# Designing a nanobody against a putative lumazine-binding protein from Rhizobium

A tryptophan on one of the target's strands marks this site, with a leucine, a phenylalanine and several acidic residues nearby. The target is a putative lumazine-binding protein from Rhizobium, possibly just one domain of it.

Target sequence: MTRLFGVKNEVCTLWHERIDIWQFRHWQRLLQPCEFARPTTMGNTMRRDTELLDAIQIYFDALYACDLALFDQVFHPACSLFDADEGRITVDPIANYRQVIAKRVSPASRAQDREDEIILIDWLSPKAATVKVRPRIHANIFIDHLCFARGAEGWRIVAKVWHLESVKS

Starting nanobody: EVQLVESGGGLVQAGGSLRLSCVASGITENPKMMAWYRQPPGNERDWVATIKSERKFYADSVKGRFTVSRDNAKNTLYLQMNSLEPEDTATYYCWDFKDEIWGQGTLVTVSS

Co-folded model of the target and the binder:
């Protein structure tokens, strides 16, 4: 956090690359008096970030509630999920993952605490970003790389690489 | 259809050991991520251990005493329980992440 409070260019650069949703809101309040905060850039960044942040929230809500309408809104039909924990790449096309979500007993039905976090937003371009998130599904804490792209229908996930980070007791 | 059957529970004196087994049937591929849970009498189901590939995770209350493992050739998940304490008394359940199914449970009773 020390680099986020300096007047160095490195602090301002970090503003665009690594923010969780809680830190993003606090960062805006703490960094608005910063002489290197750029009101025009902040305004455009906030509008663009708001659209992407809304899409990420739809992702979290879709998994928390196992809501297929939200799932279909945020995932591109050509999306696949990948994991490599077994030393080989396992691939699940999105249609298969959709059936998993359809069968899952939702965390919402168990009134489970939400611990979802955005760790990093890494912009490739104004219409493409890789987002690192940490969702909780029941006892499991996952860490995901979500590749988002913005088309005519808005922001959608076109690829997800996931990893089981930890399990809560 | 995937089914999980636990076995190996029973009565054991404090300090003793048991090995639980969970056989998975009806699977199309080896389960990637499986877990053990337990439900003490009159209490909610608590997480015990998880295995994903070769990575193993344990609840603090069992760390160092319990070992989760599996034999992919037999589609069997194991829980080796050592240094058992009366507080370990519970019905132990096997769980499969992908299909989100539970076994029927196997009762472990640890007497003092």
């Amino acid at each position: 956090m020390t680099r986020l409070f300096g007047v160095k260019n490195e602090v301002c650069t970090l503003w665009h690359e690594r923010i969780d949703i809680w830190q993003f809101r606090h960062w805006q309040r703490l960094l608005q008096p910063c002489e290197f905060a750029r009101p025009t850039t902040m305004g455009n960044t906030m509008r663009r970030d708001t659209e992407l942040l809304d899409a990420i929230q739809i992702y979290f809500d879709a998994l928390y509630a196992c809501d297929l309408a939200l799932f279909d809104q945020v995932f591109h039909p050509a999306c696949s999920l990948f994991d490599a924990d077994e030393g080989r790449i396992t691939v699940d096309p999105i249609a298969n993952y959709r059936q998993v979500i359809a069968k899952r007993v939702s965390p919402a039905s168990r009134a489970q605490d939400r611990e979802d976090e955005i760790i990093l937003i890494d912009w490739l371009s104004p219409k493409a970003a890789t987002v690192k998130v940490r969702p909780r599904i029941h006892a499991n804490i996952f860490i995901d790389h979500l590749c988002f792209a913005r088309g005519a229908e808005g922001w959608r996930i076109v690829a997800k690489v996931w990893h089981l980070e930890s399990v809560k007791s | 259809e995937v089914q999980l059957v636990e076995s190996g529970g029973g009565l054991v004196q404090a300090g003793g050991s048991l090995r639980l087994s969970c056989v998975a049937s009806g699977i199309t591929e080896n389960p990637k991520m499986m877990a053990w849970y337990r439900q003490p009498p009159g209490n909610e189901r608590d997480w015990v251990a998880t295995i994903k590939s070769e990575r193993k995770f344990y609840a603090d209350s069992v760390k160092g005493r319990f070992t989760v493992s599996r034999d992919n050739a037999k589609n069997t998940l194991y829980l080796q329980m050592n240094s058992l304490e009366p507080e370990d008394t519970a019905t132990y359940y096997c769980w499969d992440f992908k299909d989100e199914i539970w076994g029927q449970g196997t009762l472990v009773t640890v007497s003092s």

Every structure and every effect on binding here is a computed prediction, not a measurement. Residues are numbered sequentially along each chain, without an antibody scheme. All substitutions are in the binder, and each mutant is built on and compared with the baseline, the best design so far.

## Mutant 1

Q: Does K32I, in CDR1, leave the target bound more firmly than the starting design does?

A: Yes, it is predicted to bind more firmly. The lysine rests against target E86, whereas isoleucine meets the tryptophan, target W162. A nonpolar side chain plausibly suits that ring. K32I enters the baseline.

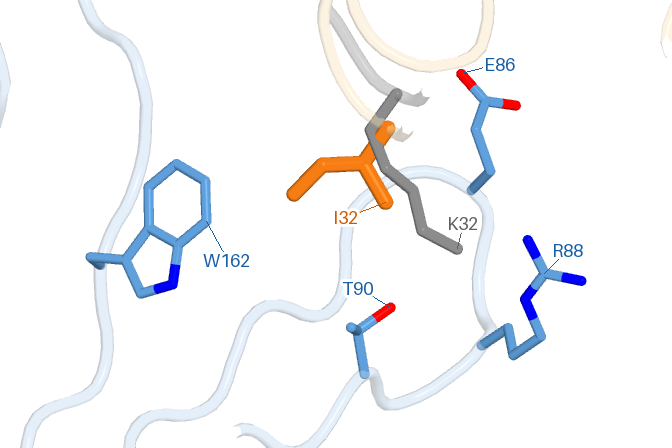
K32I, with the old side chain gray, the new one orange, and target E86, R88, T90 and W162 blue. Each close-up shows one of several predicted models, with close polar atoms joined by dashes; the text counts only contacts that most of the models share.

## Mutant 2

Q: How does predicted affinity change with S53Y, in CDR2?

A: It holds about steady. Serine touches target E86, while tyrosine spans target D85, E86 and R88, and binder K52 gains packing against target D85. The wider contact brings no clear benefit, so serine stays.

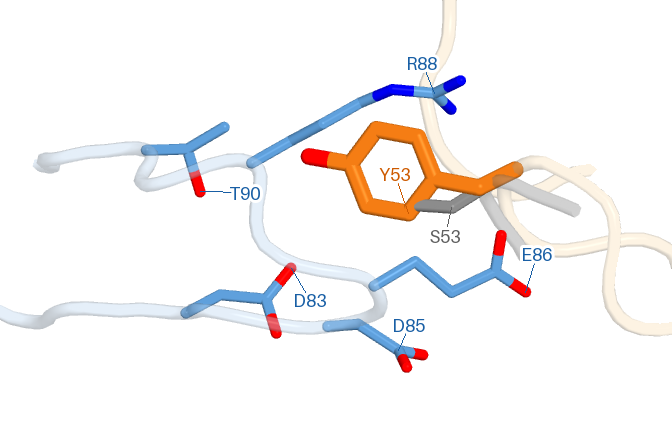
S53Y beside target D83, D85, E86, R88 and T90.

## Mutant 3

Q: Is S53G with D99R, in CDR3, a gain or a loss for binding?

A: Seemingly neither; the prediction is a wash. Glycine keeps little of serine's contact with target E86, and position 99 only grazes target K103 with either charge. Neither substitution is kept.

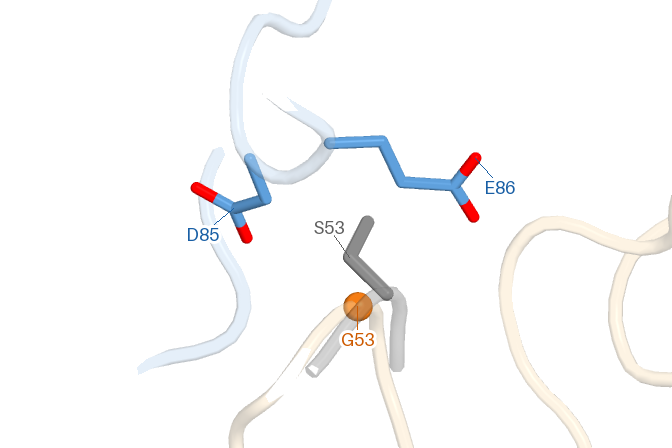
S53G near target D85 and E86.

## Mutant 4

Q: Is T50A, in CDR2, an upgrade over the baseline?

A: No, it is a large predicted downgrade. Threonine only brushes target L164 and V167, yet the alanine mutant cannot be placed reliably on the target. Such faint contacts do not explain the loss. Threonine stays.

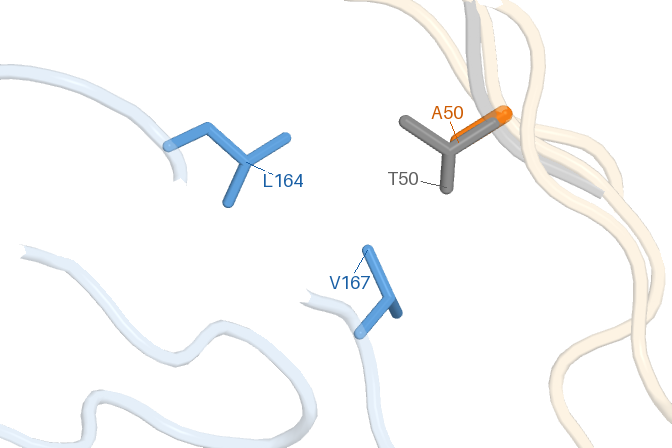
T50A laid onto the baseline's pose, near target L164 and V167.

## Mutant 5

Q: Will the target be bound less tightly after K52R, in CDR2, and D99H?

A: No, tighter binding is predicted. Arginine preserves lysine's salt bridges to target D83 and D85 and its contacts with target W162 and L164, adding packing against D85. Position 99 goes from grazing target K103 to a backbone hydrogen bond with it, and binder S53 gains one to target E86. Neither substitution can be credited alone, and both enter the baseline.

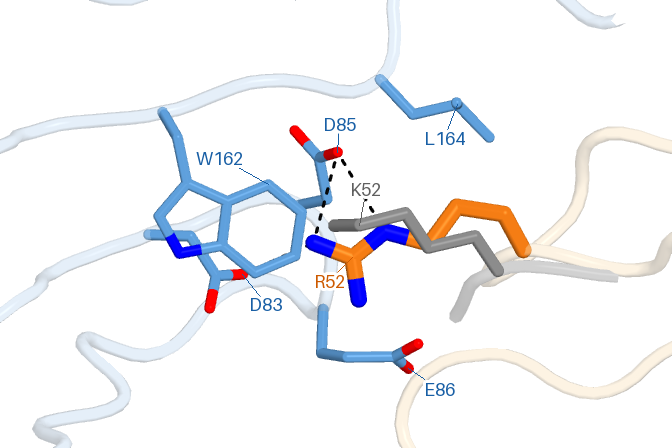
K52R among target D83, D85, E86, W162 and L164.

## Mutant 6

Q: Do I32Y and M33F, both in CDR1, leave the target held more firmly?

A: Yes, the predicted hold is firmer. Tyrosine trades isoleucine's contact with target W162 for target E86. Where methionine touches just target L164, phenylalanine reaches N140, F142, W162 and L164, and binder E29 gains a salt bridge to target R88. A ring may suit this largely hydrophobic patch, though the two effects are not separated. Both substitutions are kept.

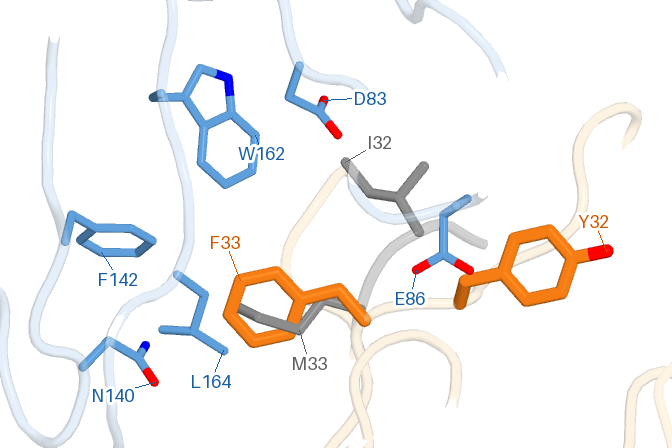
I32Y and M33F with target E86, N140, F142, W162 and L164.

## Mutant 7

Q: What happens to predicted affinity with Y32W and R52K?

A: It rises. Tyrosine touches only target E86, while tryptophan covers target D83, E86, T90 and W162. Lysine retains the salt bridges to target D83 and D85 but gives up one that arginine by now makes to E86. Binder R55 gains a bridge to target D85, and binder W47 leaves target S169. The broader ring plausibly helps, but is not tested alone. Both substitutions join the baseline.

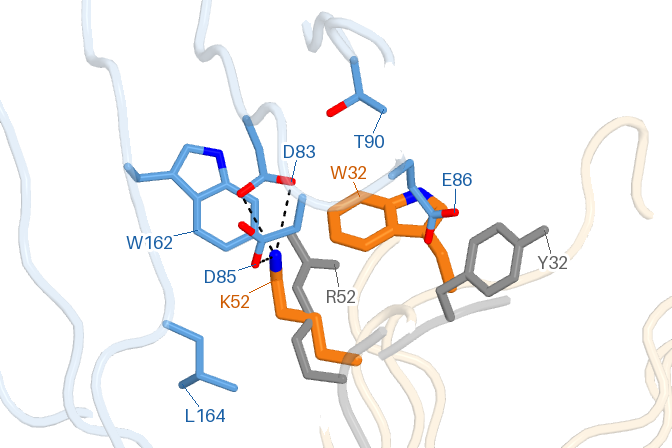
Y32W and R52K with target D83, D85, E86, T90, W162 and L164.

## Mutant 8

Q: Would you call F57L, in CDR2, a gain or a loss?

A: Seemingly a large loss in predicted binding. Phenylalanine lies against target L164 and V167, which leucine scarcely reaches. Binder T50 also loses target V167, and binder R55 loses hydrogen bonds to target H163 and the E165 backbone. The ring may brace CDR2 along this strand. The baseline stands.

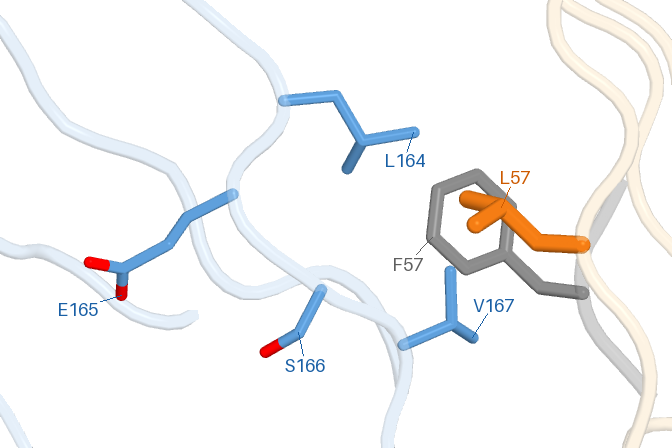
F57L beside target L164, E165, S166 and V167.

## Mutant 9

Q: Is S53K with F57M an upgrade for binding?

A: No, the prediction is a steep downgrade. In the baseline, serine hydrogen-bonds to the backbone of target D85, and phenylalanine covers target L164 and V167. The mutant has no dependable placement from which to read new contacts. Losing the ring may contribute, as F57L suggests. Both substitutions are dropped.

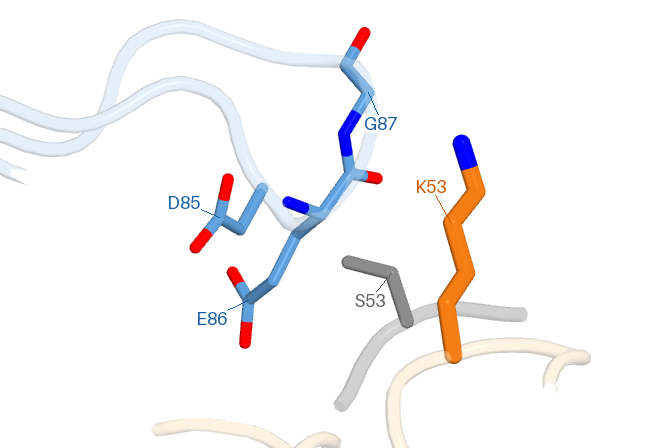
S53K near target D85, E86 and G87.

## Mutant 10

Q: Will E29D, in CDR1, and H99R loosen the hold on the target?

A: Yes, it is predicted to be much looser. Position 29 has no lasting target contact before or after, and arginine loses histidine's backbone hydrogen bond to target K103. Binder W32 loses target D83, T90 and W162, although binder W47 regains target S169. Some of the harm therefore seems indirect. Neither substitution is kept.

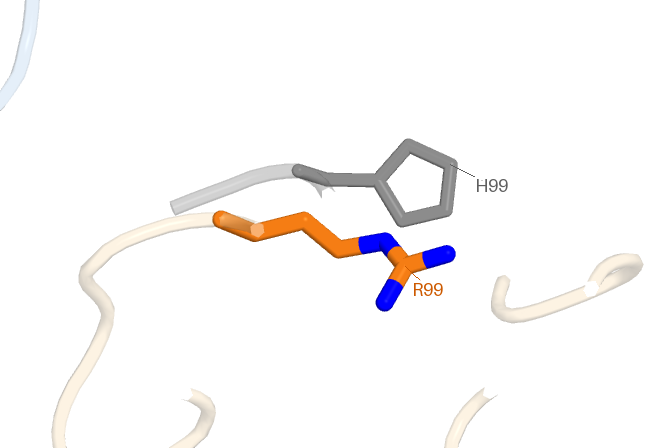
H99R, with no target residue close enough to be drawn.

## Mutant 11

Q: Do E29P and F57L give firmer binding than the baseline?

A: No, predicted binding is far weaker. Proline, like glutamate, makes no stable target contact, and leucine again falls nearly clear of target L164 and V167. Binder W32 loses target D83, T90 and W162, while binder F33 and Y37 pick up target N140 and A139, respectively. F57L is costly by itself, so proline's share is unclear. The baseline is unchanged.

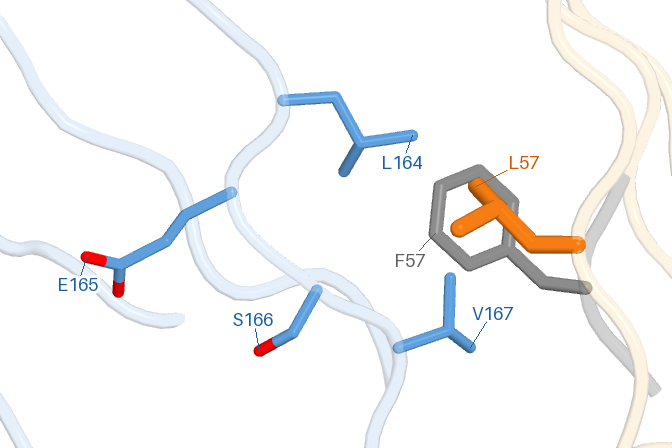
F57L along the target strand from L164 to V167.

## Mutant 12

Q: How does predicted affinity respond to K52T and R55I, both in CDR2?

A: It falls sharply. Baseline K52 pairs with target D83 and D85. Baseline R55 also pairs with target D85, and hydrogen-bonds to target H163 and the backbone of L164 and E165. The mutant cannot be positioned with confidence, plausibly because both positive charges facing the acidic patch are gone. It is discarded.

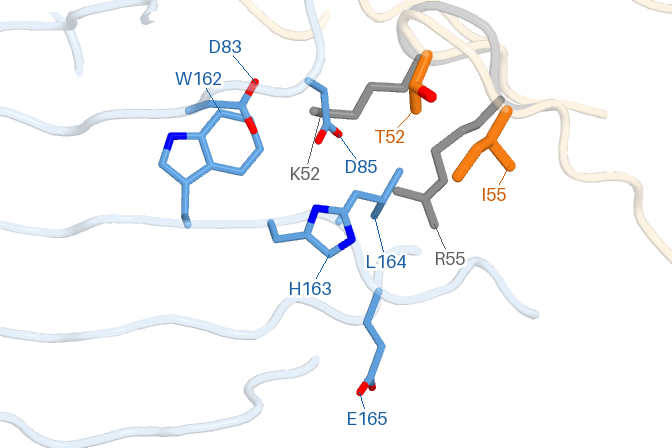
K52T and R55I laid onto the baseline's pose, near target D83, D85 and W162 through E165.

## Mutant 13

Q: Is S53N a gain or a loss for binding?

A: Seemingly a loss, by prediction. Serine hydrogen-bonds to the backbone of target D85 and touches E86; asparagine bonds to D85 but leaves E86. Binder R55 loses its salt bridge to target D85, and binder H99 its bond to target K103. Since tyrosine is tolerated in an earlier baseline, disturbed polar contacts seem a likelier cause than size. Serine remains.

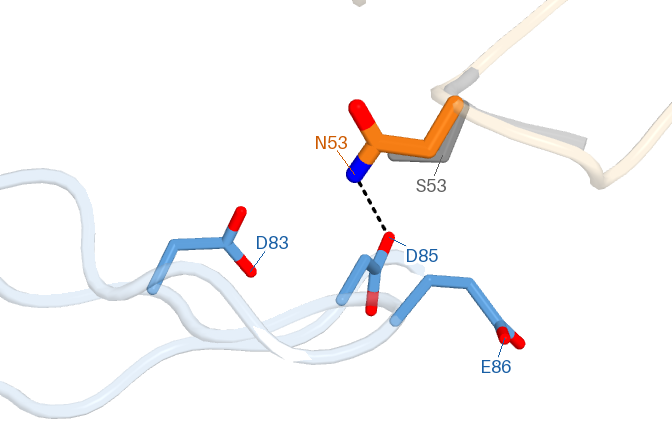
S53N beside target D83, D85 and E86.

## Mutant 14

Q: Is K52G an upgrade over the baseline?

A: No, it is a major downgrade in modelled binding. Glycine merely skims target E86, giving up lysine's salt bridges to target D83 and D85 and its packing against W162 and L164. CDR1 gains contacts with target R88 and D85, but binder F33, T50 and R55 lose target F142, V167 and E165, respectively. Both lysine's charge and its length probably matter, and it is retained.

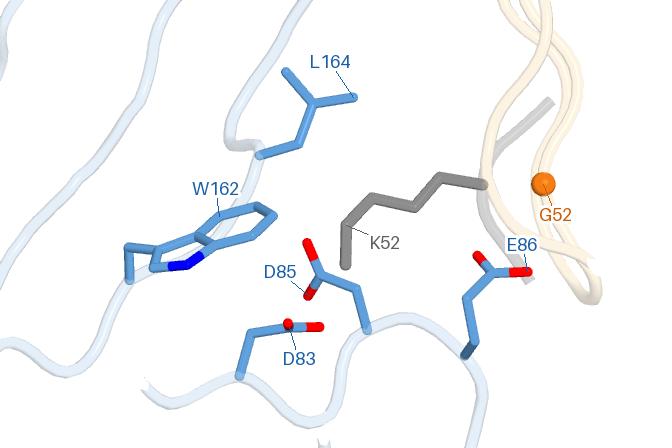
K52G among target D83, D85, E86, W162 and L164.

## Mutant 15

Q: Will the target be bound less tightly after E29L and F33I?

A: Yes, far less tightly, as computed. Position 29 still makes no steady contact. Isoleucine keeps target F142 and L164 but misses W162, and binder W32 loses target D83 and T90. Binder W47 swaps target A139 for S169, while binder R55 and F57 add some packing. The missing ring is a plausible cause, though E29L may contribute. Neither is carried forward.

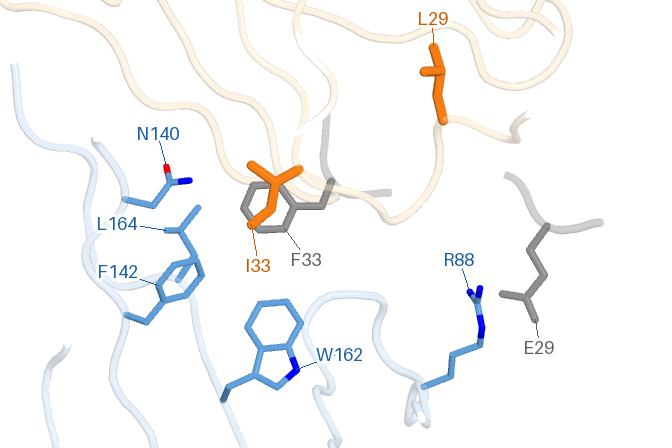
E29L and F33I with target R88, N140, F142, W162 and L164.

## Mutant 16

Q: Do R55H and A59T, both in CDR2, leave the target bound more firmly?

A: No, the expected hold is much weaker. Histidine keeps neither arginine's salt bridge to target D85 nor its hydrogen bonds to target H163, L164 and E165. Threonine hydrogen-bonds to target S169, which alanine hardly reaches, and binder R70 gains a salt bridge to target E86. These additions apparently cannot replace the R55 network. The baseline stands.

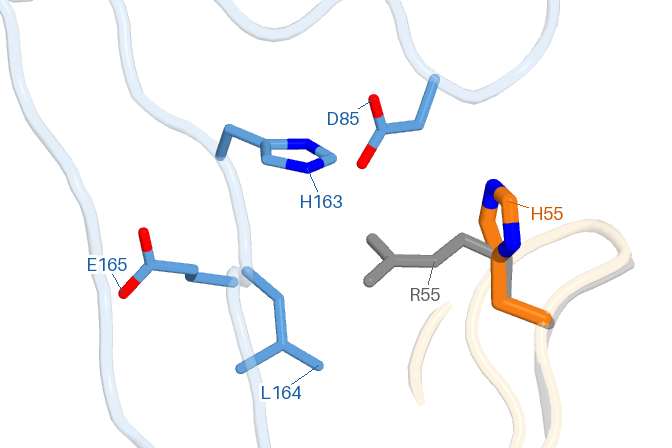
R55H near target D85, H163, L164 and E165.

## What this target wants from a binder

The best design is mutant 7, which differs from the start by K32W, M33F and D99H. It is predicted to bind far better than the start, and its interface is modelled with confidence.

Final nanobody: EVQLVESGGGLVQAGGSLRLSCVASGITENPWFMAWYRQPPGNERDWVATIKSERKFYADSVKGRFTVSRDNAKNTLYLQMNSLEPEDTATYYCWDFKHEIWGQGTLVTVSS

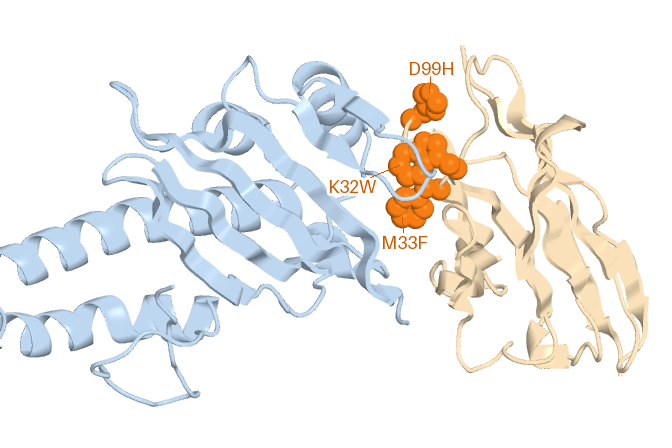
The final complex, with the target pale blue, the binder pale orange, and side chains that differ from the start as orange spheres.

The predictions favor aromatic side chains over the target's strands: binder W32 and F33 around target W162, and binder F57 against target L164 and V167. They also favor long, positive side chains at the acidic patch. Lysine or arginine at binder position 52 bridges target D83 and D85, while binder R55 links target D85 to the H163–E165 strand.

In supporting roles, the favored design keeps T50, S53 and H99. Binder F97 touches target F142 and W162, and binder E44 and E100 pair with target R110 and R104, respectively, though these three positions are untested.

The predictions argue against shrinking binder T50, stripping the charge from position 52, putting asparagine at 53 or leucine at 57. Paired substitutions also caution against replacing binder F33 or R55. New contacts elsewhere do not appear to make up for losses at these central positions.